Designing a small helical binder for a C_GCAxxG_C_C family protein

How do you cover a patch of oily and aromatic side chains without crowding its shallow spots or burying the charges around it? That is the problem posed by this mostly helical site on a C_GCAxxG_C_C family protein from an unclassified Chloroflexota bacterium. All structures here come from a model, and all outcomes are predictions from scoring those structures, not measurements.

Target sequence: MWEAYGLKNRDFLWAGTTFRGGIAGQQQAPCGAVSASALALGFRHRRSTADKEKAEKARSAAYEDAAELVKSFEEKFGAITCIGLLGVDFRDEEAMKQAKESKILEKKCHAQVQFAIEKLYEIEKRRA

Starting binder: SEVLKKILDIFEEALEKGGSEEVIEEAVEKAVEVVEKEASGEESESAEILIMAIALILRASPP

Predicted starting complex, target first:
Amino acid sequence: MWEAYGLKNRDFLWAGTTFRGGIAGQQQAPCGAVSASALALGFRHRRSTADKEKAEKARSAAYEDAAELVKSFEEKFGAITCIGLLGVDFRDEEAMKQAKESKILEKKCHAQVQFAIEKLYEIEKRRA
Amino acid sequence: SEVLKKILDIFEEALEKGGSEEVIEEAVEKAVEVVEKEASGEESESAEILIMAIALILRASPP
């Protein structure tokens, strides 16, 4: 059933917006691609809490998939936090200017997003 | 499957365009159209989940 699907309820897509930049540019939280993936996996495994046993199994499956995503992401990139991945403090104006001129942050973020998308695709294919 | 591959291609193009809110909305509309025309049953449900997940990731990422 796709009534909770984002197109019918585009407000739900706003729920992921503040994950940007390790939560609102604060950098000490996970990359937005990681946090949004975890949110999406929680949603993917959603189950009515009326049947406690089925809800607990769904939560466990969501945990397994999210842990796999986080672990594989860290294995690929060496970190999961924004600051750990980018290595540039957003408050350091000179470092940010040089990073923007070289496009290194854009390239890193693009690769991280692509990896997260491909991992979610693999997880869904396995579970479908 | 072919449907899921088309969805990935649509969102890869959106990412290359910078991933603005408008670009993401267009990508979602295109992807839903593919699902409606080409998928059914469990494939359709999986595809819709993937569309939502990718849209969330793009919203959570720098343009």

The binder has 63 residues in three helices, and its third helix makes most of the contacts. Each design is compared with the parent, the best design so far, and only one that scores above it replaces it. Changed residues are always the binder's.

What happens with Leu8 to Phe and Glu48 to Leu? Leu8, in the first helix, rests on the target's Tyr121, while Glu48, in the third, grazes its Trp2.

Result: The design scores below the parent. Phe8 adds the target's Ile117, and Leu48 meets its Trp2 and Glu3. These added contacts do not explain the drop.

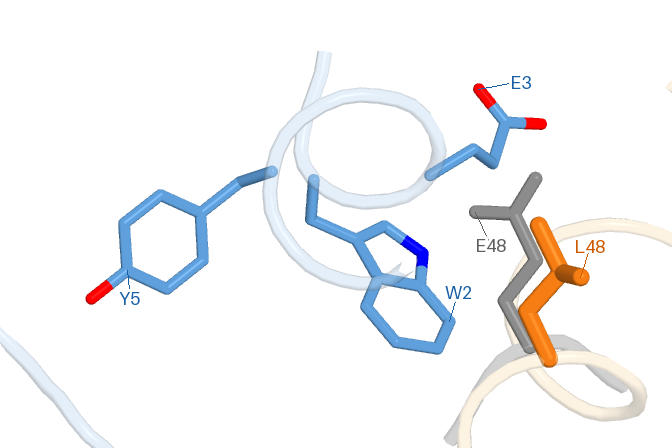
Glu48 to Leu near target Trp2, Glu3 and Tyr5, with the old side chain gray, the new one orange and target residues blue. In every panel, a dashed line is a polar contact in that particular model; only those that persist from model to model count as bonds in the text.

What about Leu15 to Asp, with Glu21 to His, Glu25 to Asp and Glu29 to Pro in the second helix? On the target, Leu15 covers His110 and Val113, Glu21 touches Trp14, Glu25 forms a salt bridge with Arg10, and Glu29 brushes that arginine.

Result: This combination scores below the parent. His21 adds target Thr17, but Asp15 and Asp25 hardly reach the target and Pro29 has no stable partner. Lost nonpolar cover or a proline straining the helix could each be responsible.

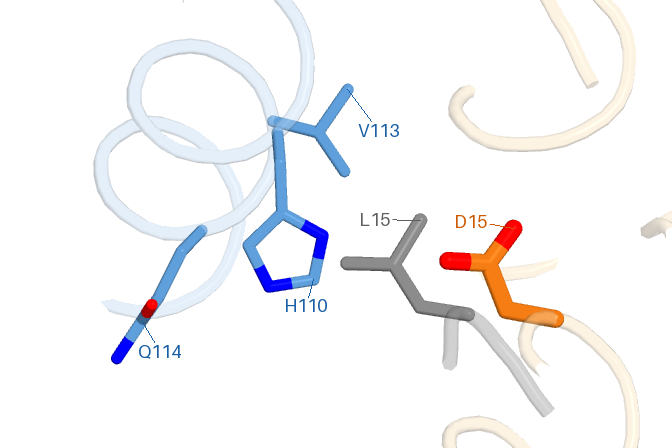
Leu15 to Asp beside target His110, Val113 and Gln114.

How do Glu12 to Leu and Glu25 to Gln fare? Glu12 hydrogen-bonds to the target's Gln114, and Glu25 pairs with its Arg10.

Result: The design scores far above the parent, and both changes carry forward. Leu12 lies against Gln114 and the salt bridge disappears. Binder Leu4, Lys5 and Leu8 gain contacts with target Lys125, Tyr121 and Ile117, respectively. A more continuous nonpolar face may seat the first helix better, though neither change is tested alone.

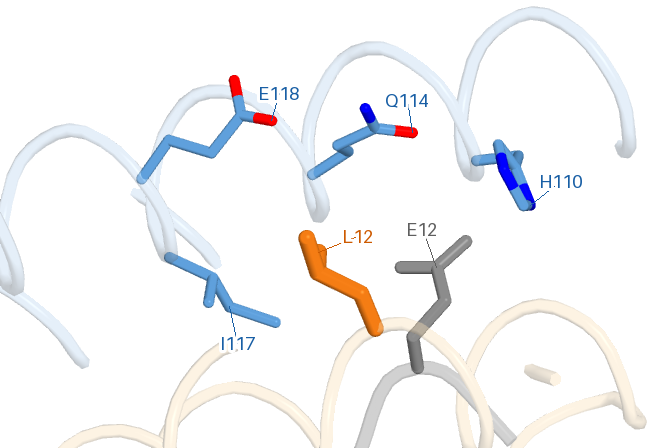
Glu12 to Leu among target His110, Gln114, Ile117 and Glu118.

What follows from Leu56 to Ile and Ala60 to Lys, both in the third helix? Leu56 sits among the target's Phe12, Leu13, Ala36, Leu39 and Ala40, and Ala60 against its Phe19 and Gly32.

Result: The pair scores far below the parent. Ile56 keeps all its partners except Leu39, whereas Lys60 leaves both of alanine's for target Arg20. A long, positive side chain probably suits neither this close approach nor an arginine neighbor.

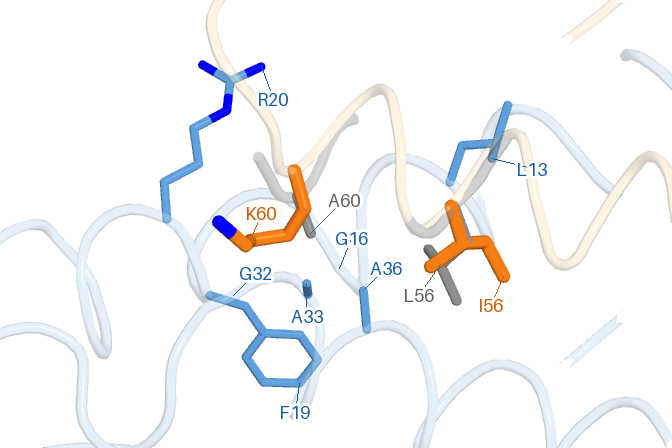
Leu56 to Ile and Ala60 to Lys near target Leu13, Phe19, Arg20, Gly32 and Ala36.

Where do Ile49 to Met, Leu50 to Phe, Ile57 to Val and Leu58 to Ile lead? On the target, Ile49 touches Arg44, Leu50 covers Leu120 and Tyr121, Ile57 fits among Ala33, Ala36, Ser37, Ala116, Ile117 and Leu120, and Leu58 meets Ile117.

Result: The design scores about level with the parent. Met49 moves to target Phe43, Phe50 keeps its partners and adds Glu124, and Val57 and Ile58 touch less. Keeping the face nonpolar may make these swaps tolerable.

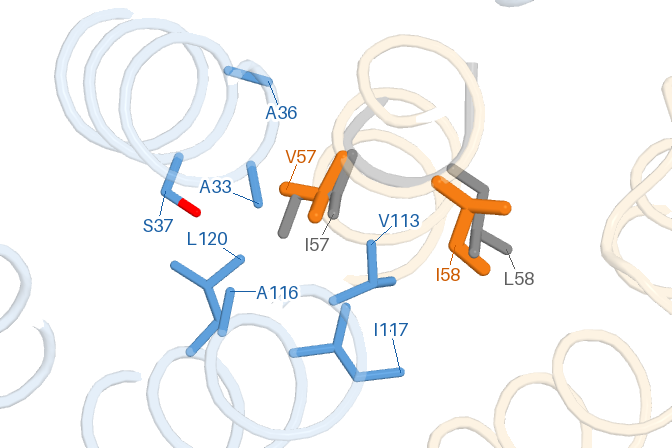
Ile57 to Val and Leu58 to Ile near target Ala36, Ser37, Val113 and Ile117.

What do Glu48 to Lys and Ala53 to Glu do? Glu48 leans on the target's Trp2, and Ala53 only skims its Ala40 and Leu120.

Result: There is little change in score. Lys48 adds target Tyr5. Glu53 reaches Ala40 and Leu120 but approaches the like-charged Glu124, which loses its hydrogen bond to binder Ser46. Gains and losses may cancel.

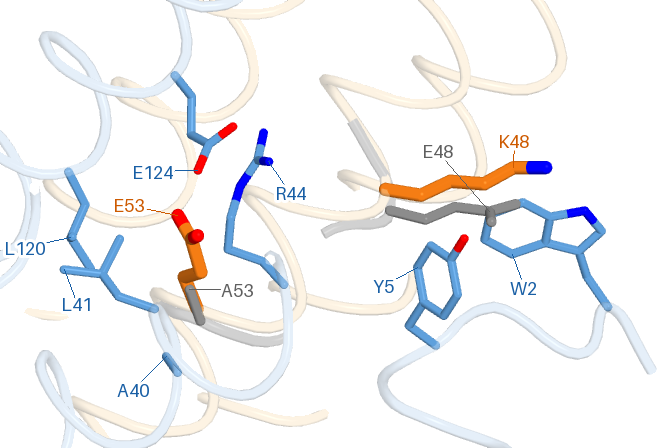
Ala53 to Glu and Glu48 to Lys near target Trp2, Tyr5, Ala40, Leu120 and Glu124.

And Ile49 to Asn with Ser61 to Asn? Ile49 lies against the target's Arg44. Ser61, ending the third helix, is in faint contact with its Arg20, Gly32, Ala33 and Val113.

Result: This design scores above the parent and takes its place. Asn49 still touches Arg44, while Asn61 hydrogen-bonds to the backbone of Gly32 and Ala33 and rests against Val113. An amide long enough to reach that backbone is the likelier source of the gain.

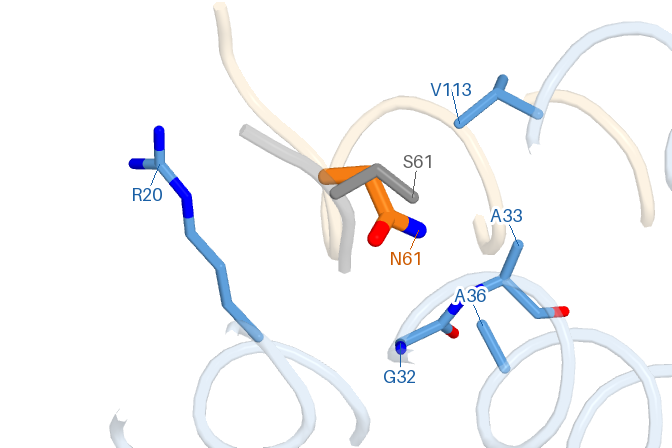
Ser61 to Asn beside target Arg20, Gly32, Ala33 and Val113.

What comes of Glu36 to Leu and Ile51 to Phe? Glu36, in the second helix, grazes the target's Met1, and Ile51 touches its Trp2.

Result: The score falls below the parent's. Leu36 finds no lasting contact, and Phe51 adds target Tyr5. Meanwhile binder Leu50 loses target Leu120 and Glu124, so the larger ring may shift the third helix.

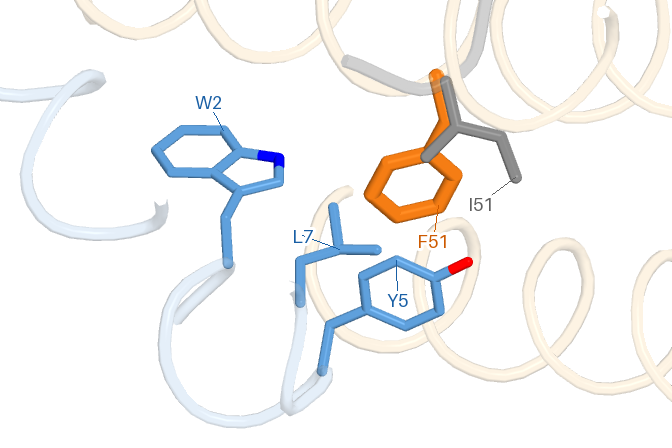
Ile51 to Phe near target Trp2, Tyr5 and Leu7.

How about Ala53 to Gln and Ile54 to Ser? Ala53 contacts the target's Leu120, and Ile54 its Ile117.

Result: Design and parent score much the same. Gln53 adds target Ala40, while Ser54 nearly lets go of Ile117. Binder Leu12 now meets that isoleucine, perhaps making up the loss.

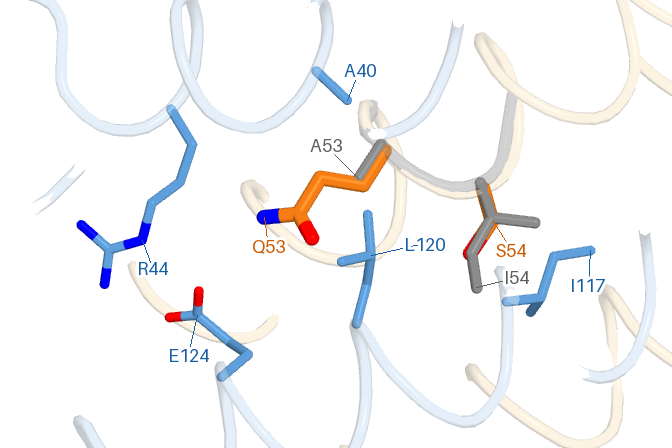
Ala53 to Gln and Ile54 to Ser near target Ala40, Ile117 and Leu120.

What is the effect of Leu56 to Ile, Ile57 to Val, Arg59 to His and Pro62 to Gln? On the target, Leu56 touches Phe12, Leu13 and Ala40, and Ile57 touches Ala36, Ser37, Ala116, Ile117 and Leu120. Arg59 lies on Leu13, and the backbone of Pro62, in the tail, hydrogen-bonds to Arg20.

Result: Scoring above the parent, this becomes the new parent. Ile56 trades Leu13 for Phe43, Val57 keeps Ala36, Ser37 and Ile117, and Gln62 retains the backbone bond. His59 bonds to Leu13's backbone and touches target Trp14. No single change can claim the gain, but Ile56's presence here suggests that Lys60 drove the earlier drop.

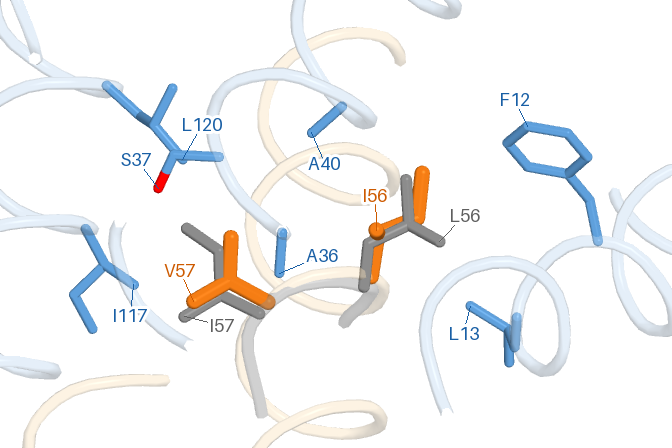
Ile57 to Val and Leu56 to Ile among target Phe12, Ala36, Ser37, Ala40 and Ile117.

Where do Ala55 to Val and His59 to Val leave things? Ala55 brushes the target's Leu13, while His59 bonds to that residue's backbone and touches Trp14.

Result: The design scores on a par with the parent. Val55 meets target Leu7 and Leu13, and Val59 turns to Trp2. The histidine's bond appears dispensable, or else the new nonpolar contacts offset it.

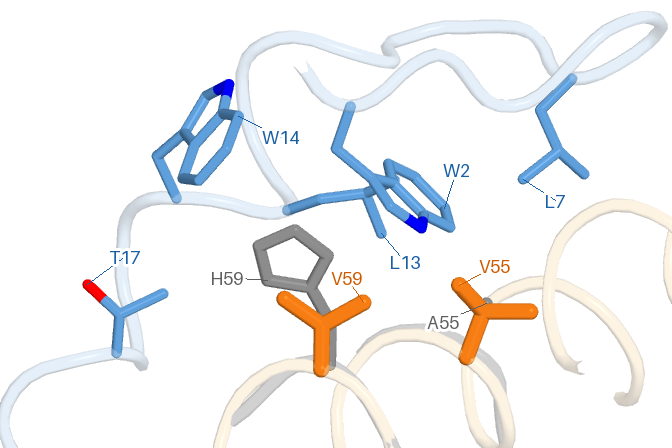
His59 to Val and Ala55 to Val near target Trp2, Leu7, Leu13 and Trp14.

What happens with Leu4 to Phe and Ser46 to Ala? Leu4 contacts the target's Tyr121, Glu124 and Lys125, and Ser46 hydrogen-bonds to Glu124.

Result: The score is essentially unchanged. Phe4 keeps Tyr121, Ala46 stays against Glu124, and both reach target Ala128. The serine's bond may be worth little at this edge, where water can substitute.

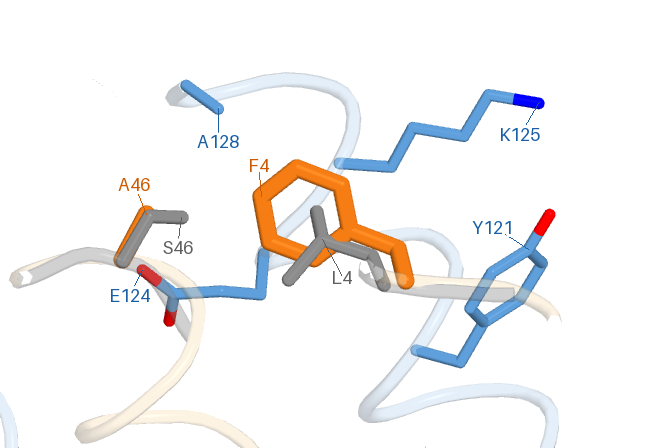
Leu4 to Phe and Ser46 to Ala near target Tyr121, Glu124, Lys125 and Ala128.

What about Ser1 to Asp, Leu50 to Ile, Leu58 to Pro and Ala60 to Trp? On the target, Ser1 grazes Lys125, Leu50 covers Leu120, Tyr121 and Glu124, Leu58 touches Ile117, and Ala60 sits against Gly16.

Result: This set scores far below the parent. Asp1 gains a salt bridge to Lys125, and Trp60 spreads across target residues including Leu13, Phe19 and Leu39. However, Ile50 loses Leu120 and Pro58 shifts to Val113. A proline within the helix, crowding at position 60 and the lost leucine contact are all plausible causes.

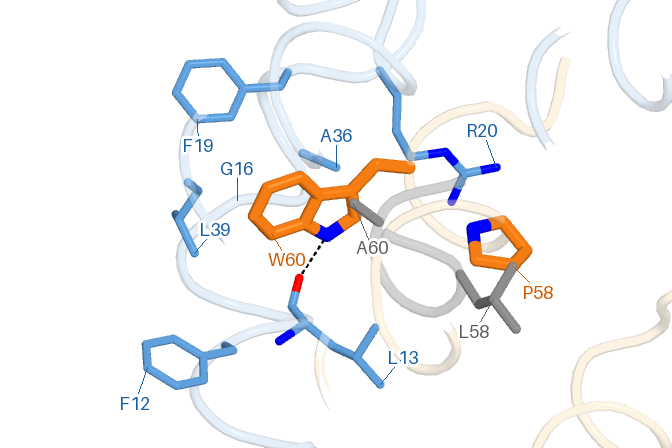
Ala60 to Trp and Leu58 to Pro near target Leu13, Gly16, Phe19 and Leu39.

How do Leu8 to Ile and His59 to Gln compare? Leu8 touches the target's Ile117, Glu118 and Tyr121, and His59 its Leu13 and Trp14.

Result: They score roughly even with the parent. Ile8 keeps Ile117 and Tyr121, while Gln59 touches Leu13 without the backbone bond. This again suggests that histidine is optional.

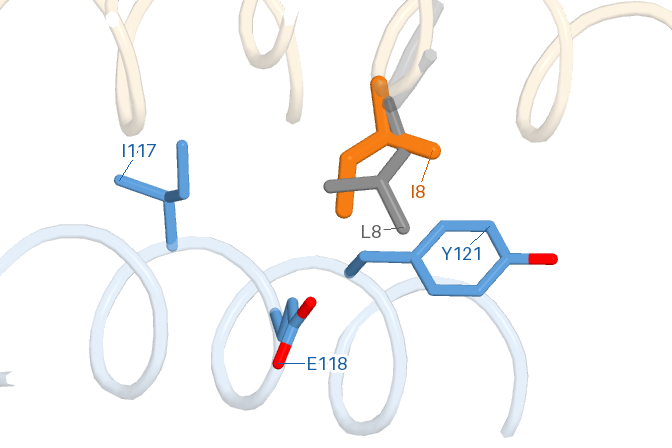
Leu8 to Ile beside target Ile117, Glu118 and Tyr121.

What do Glu16 to Asp and Leu50 to Arg bring? Glu16 hydrogen-bonds to the target's His110, and Leu50 spans its Leu120, Tyr121 and Glu124.

Result: The design scores far below the parent. The shorter Asp16 loses hold of the target, Arg50 gives up Leu120, and binder Leu4 and Lys5 shed contacts too. Arginine probably suits this nonpolar spot poorly despite the nearby glutamate, although Asp16 may share the blame.

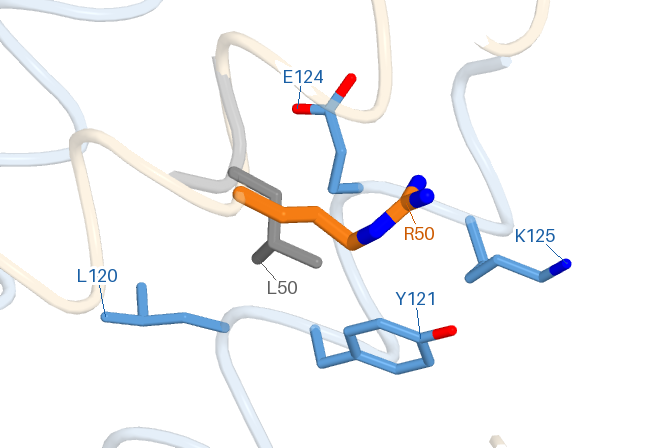
Leu50 to Arg among target Leu120, Tyr121, Glu124 and Lys125.

And Leu15 to Trp, Glu48 to Ala, Ala53 to Gly and Ala55 to Ser? On the target, Leu15 covers His110, Val113 and Gln114, and Glu48 touches Tyr5. Ala53 skims Ala40 and Leu120, and Ala55 skims Leu13.

Result: The score stays close to the parent's. Trp15 keeps leucine's partners and hydrogen-bonds with His110, which binder Glu16 releases. The three small residues keep their predecessors' contacts. One hold on His110 may simply replace another.

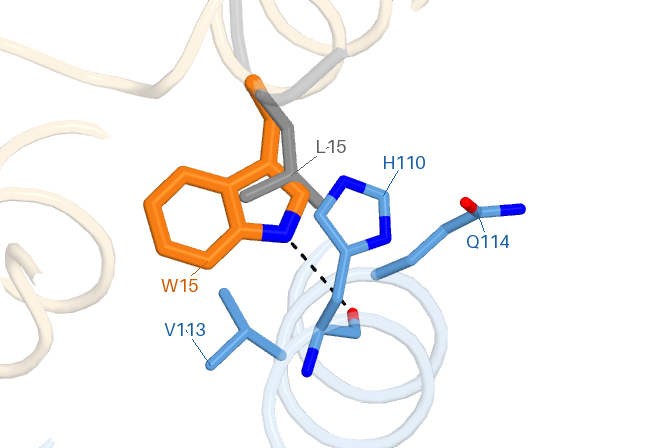
Leu15 to Trp beside target His110, Val113 and Gln114.

What follows from Val57 to Ser and Asn61 to Thr? Val57 nestles among the target's Ala36, Ser37 and Ile117, and Asn61 bonds to the backbone of its Gly32 and Ala33.

Result: Together they score far below the parent. Ser57 hydrogen-bonds to Ser37 but loses the nonpolar contacts, and Thr61 touches Gly32 and Ala33 without bonding. The new bond is probably poor payment for losing both anchors.

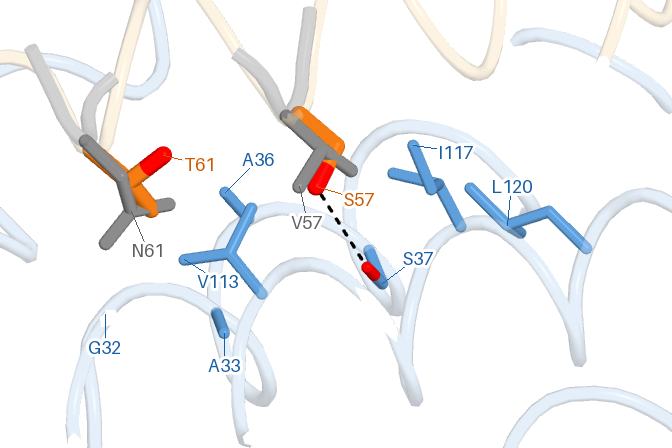
Val57 to Ser and Asn61 to Thr near target Gly32, Ala33, Ala36, Ser37 and Ile117.

How do Lys5 to Arg, Leu8 to Arg, Val28 to Ile and Ile54 to Leu fare? On the target, Lys5 touches Tyr121, Leu8 touches Ile117, Glu118 and Tyr121, Val28 meets Trp2, and Ile54 meets Ile117.

Result: The design scores about the same as the parent. Arg5 and Ile28 keep their partners, and Leu54 adds target Leu120. Arg8 leaves Ile117 but stays on Tyr121 and forms a salt bridge with Glu118, which may compensate.

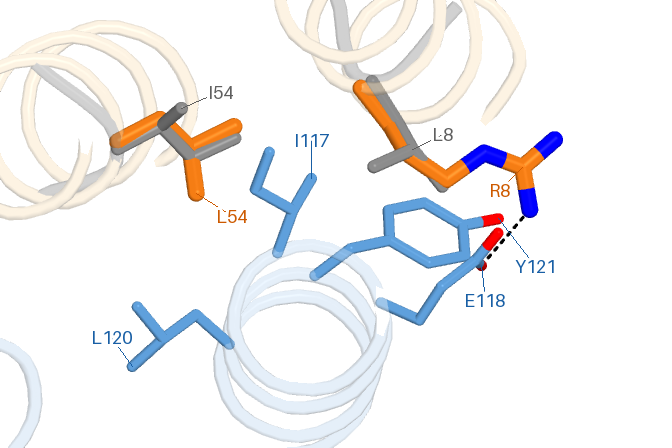
Leu8 to Arg and Ile54 to Leu near target Ile117, Glu118, Leu120 and Tyr121.

What comes of Leu15 to Lys, Glu48 to Arg, Leu50 to Val and Ile54 to Lys? On the target, Leu15 covers His110, Val113 and Gln114, Glu48 touches Tyr5, Leu50 spans Leu120, Tyr121 and Glu124, and Ile54 meets Ile117.

Result: The score lands far below the parent's. Lys15 hydrogen-bonds to His110 and Gln114, Arg48 moves to Trp2, Lys54 stays on Ile117, and Val50 keeps only Glu124. Uncovering Leu120 and Tyr121 while placing charges against nonpolar residues likely contributes.

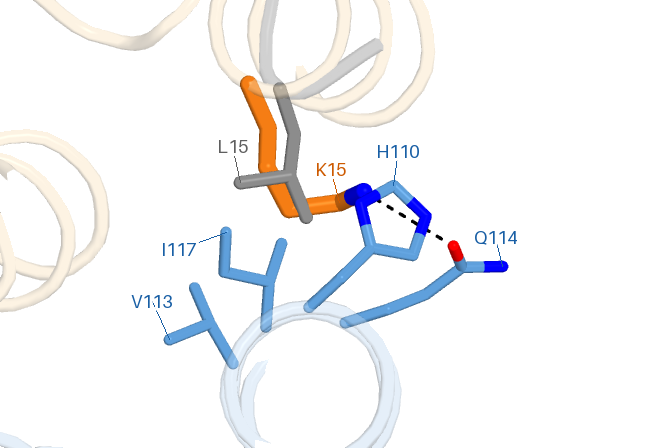
Leu15 to Lys beside target His110, Val113, Gln114 and Ile117.

The best design overall carries Leu12, Gln25, Asn49, Ile56, Val57, His59, Asn61 and Gln62. It scores far above the start, and its predicted interface is confident.

Final binder: SEVLKKILDIFLEALEKGGSEEVIQEAVEKAVEVVEKEASGEESESAENLIMAIAIVLHANQP

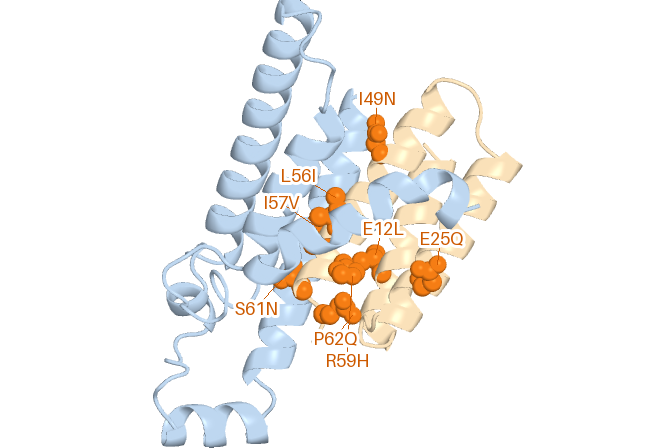
The final complex, with the target pale blue, the binder pale orange and side chains that differ from the start as orange spheres.

What does this target want from a binder? Because changes come in groups, the lessons are inferences. The predictions favor a largely nonpolar first-helix face, with Leu4, Leu8, Leu12 and Leu15 along the target's helix from His110 to Lys125. In the third helix they favor leucine or phenylalanine at 50 to reach target Leu120, Met52 and an aliphatic residue at 56 against target Phe12, and valine or isoleucine at 57. They also favor a small alanine at 60, and asparagine at 61 to bond to the target's backbone at Gly32 and Ala33.

Binder positions 46, 53, 55 and 59 appear more forgiving. The predictions argue against proline inside helices, bulk at 60, charge at 15, serine at 57 paired with threonine at 61, and any residue at 50 that leaves target Leu120 uncovered. Extra hydrogen bonds or salt bridges do not rescue designs that give up this fit.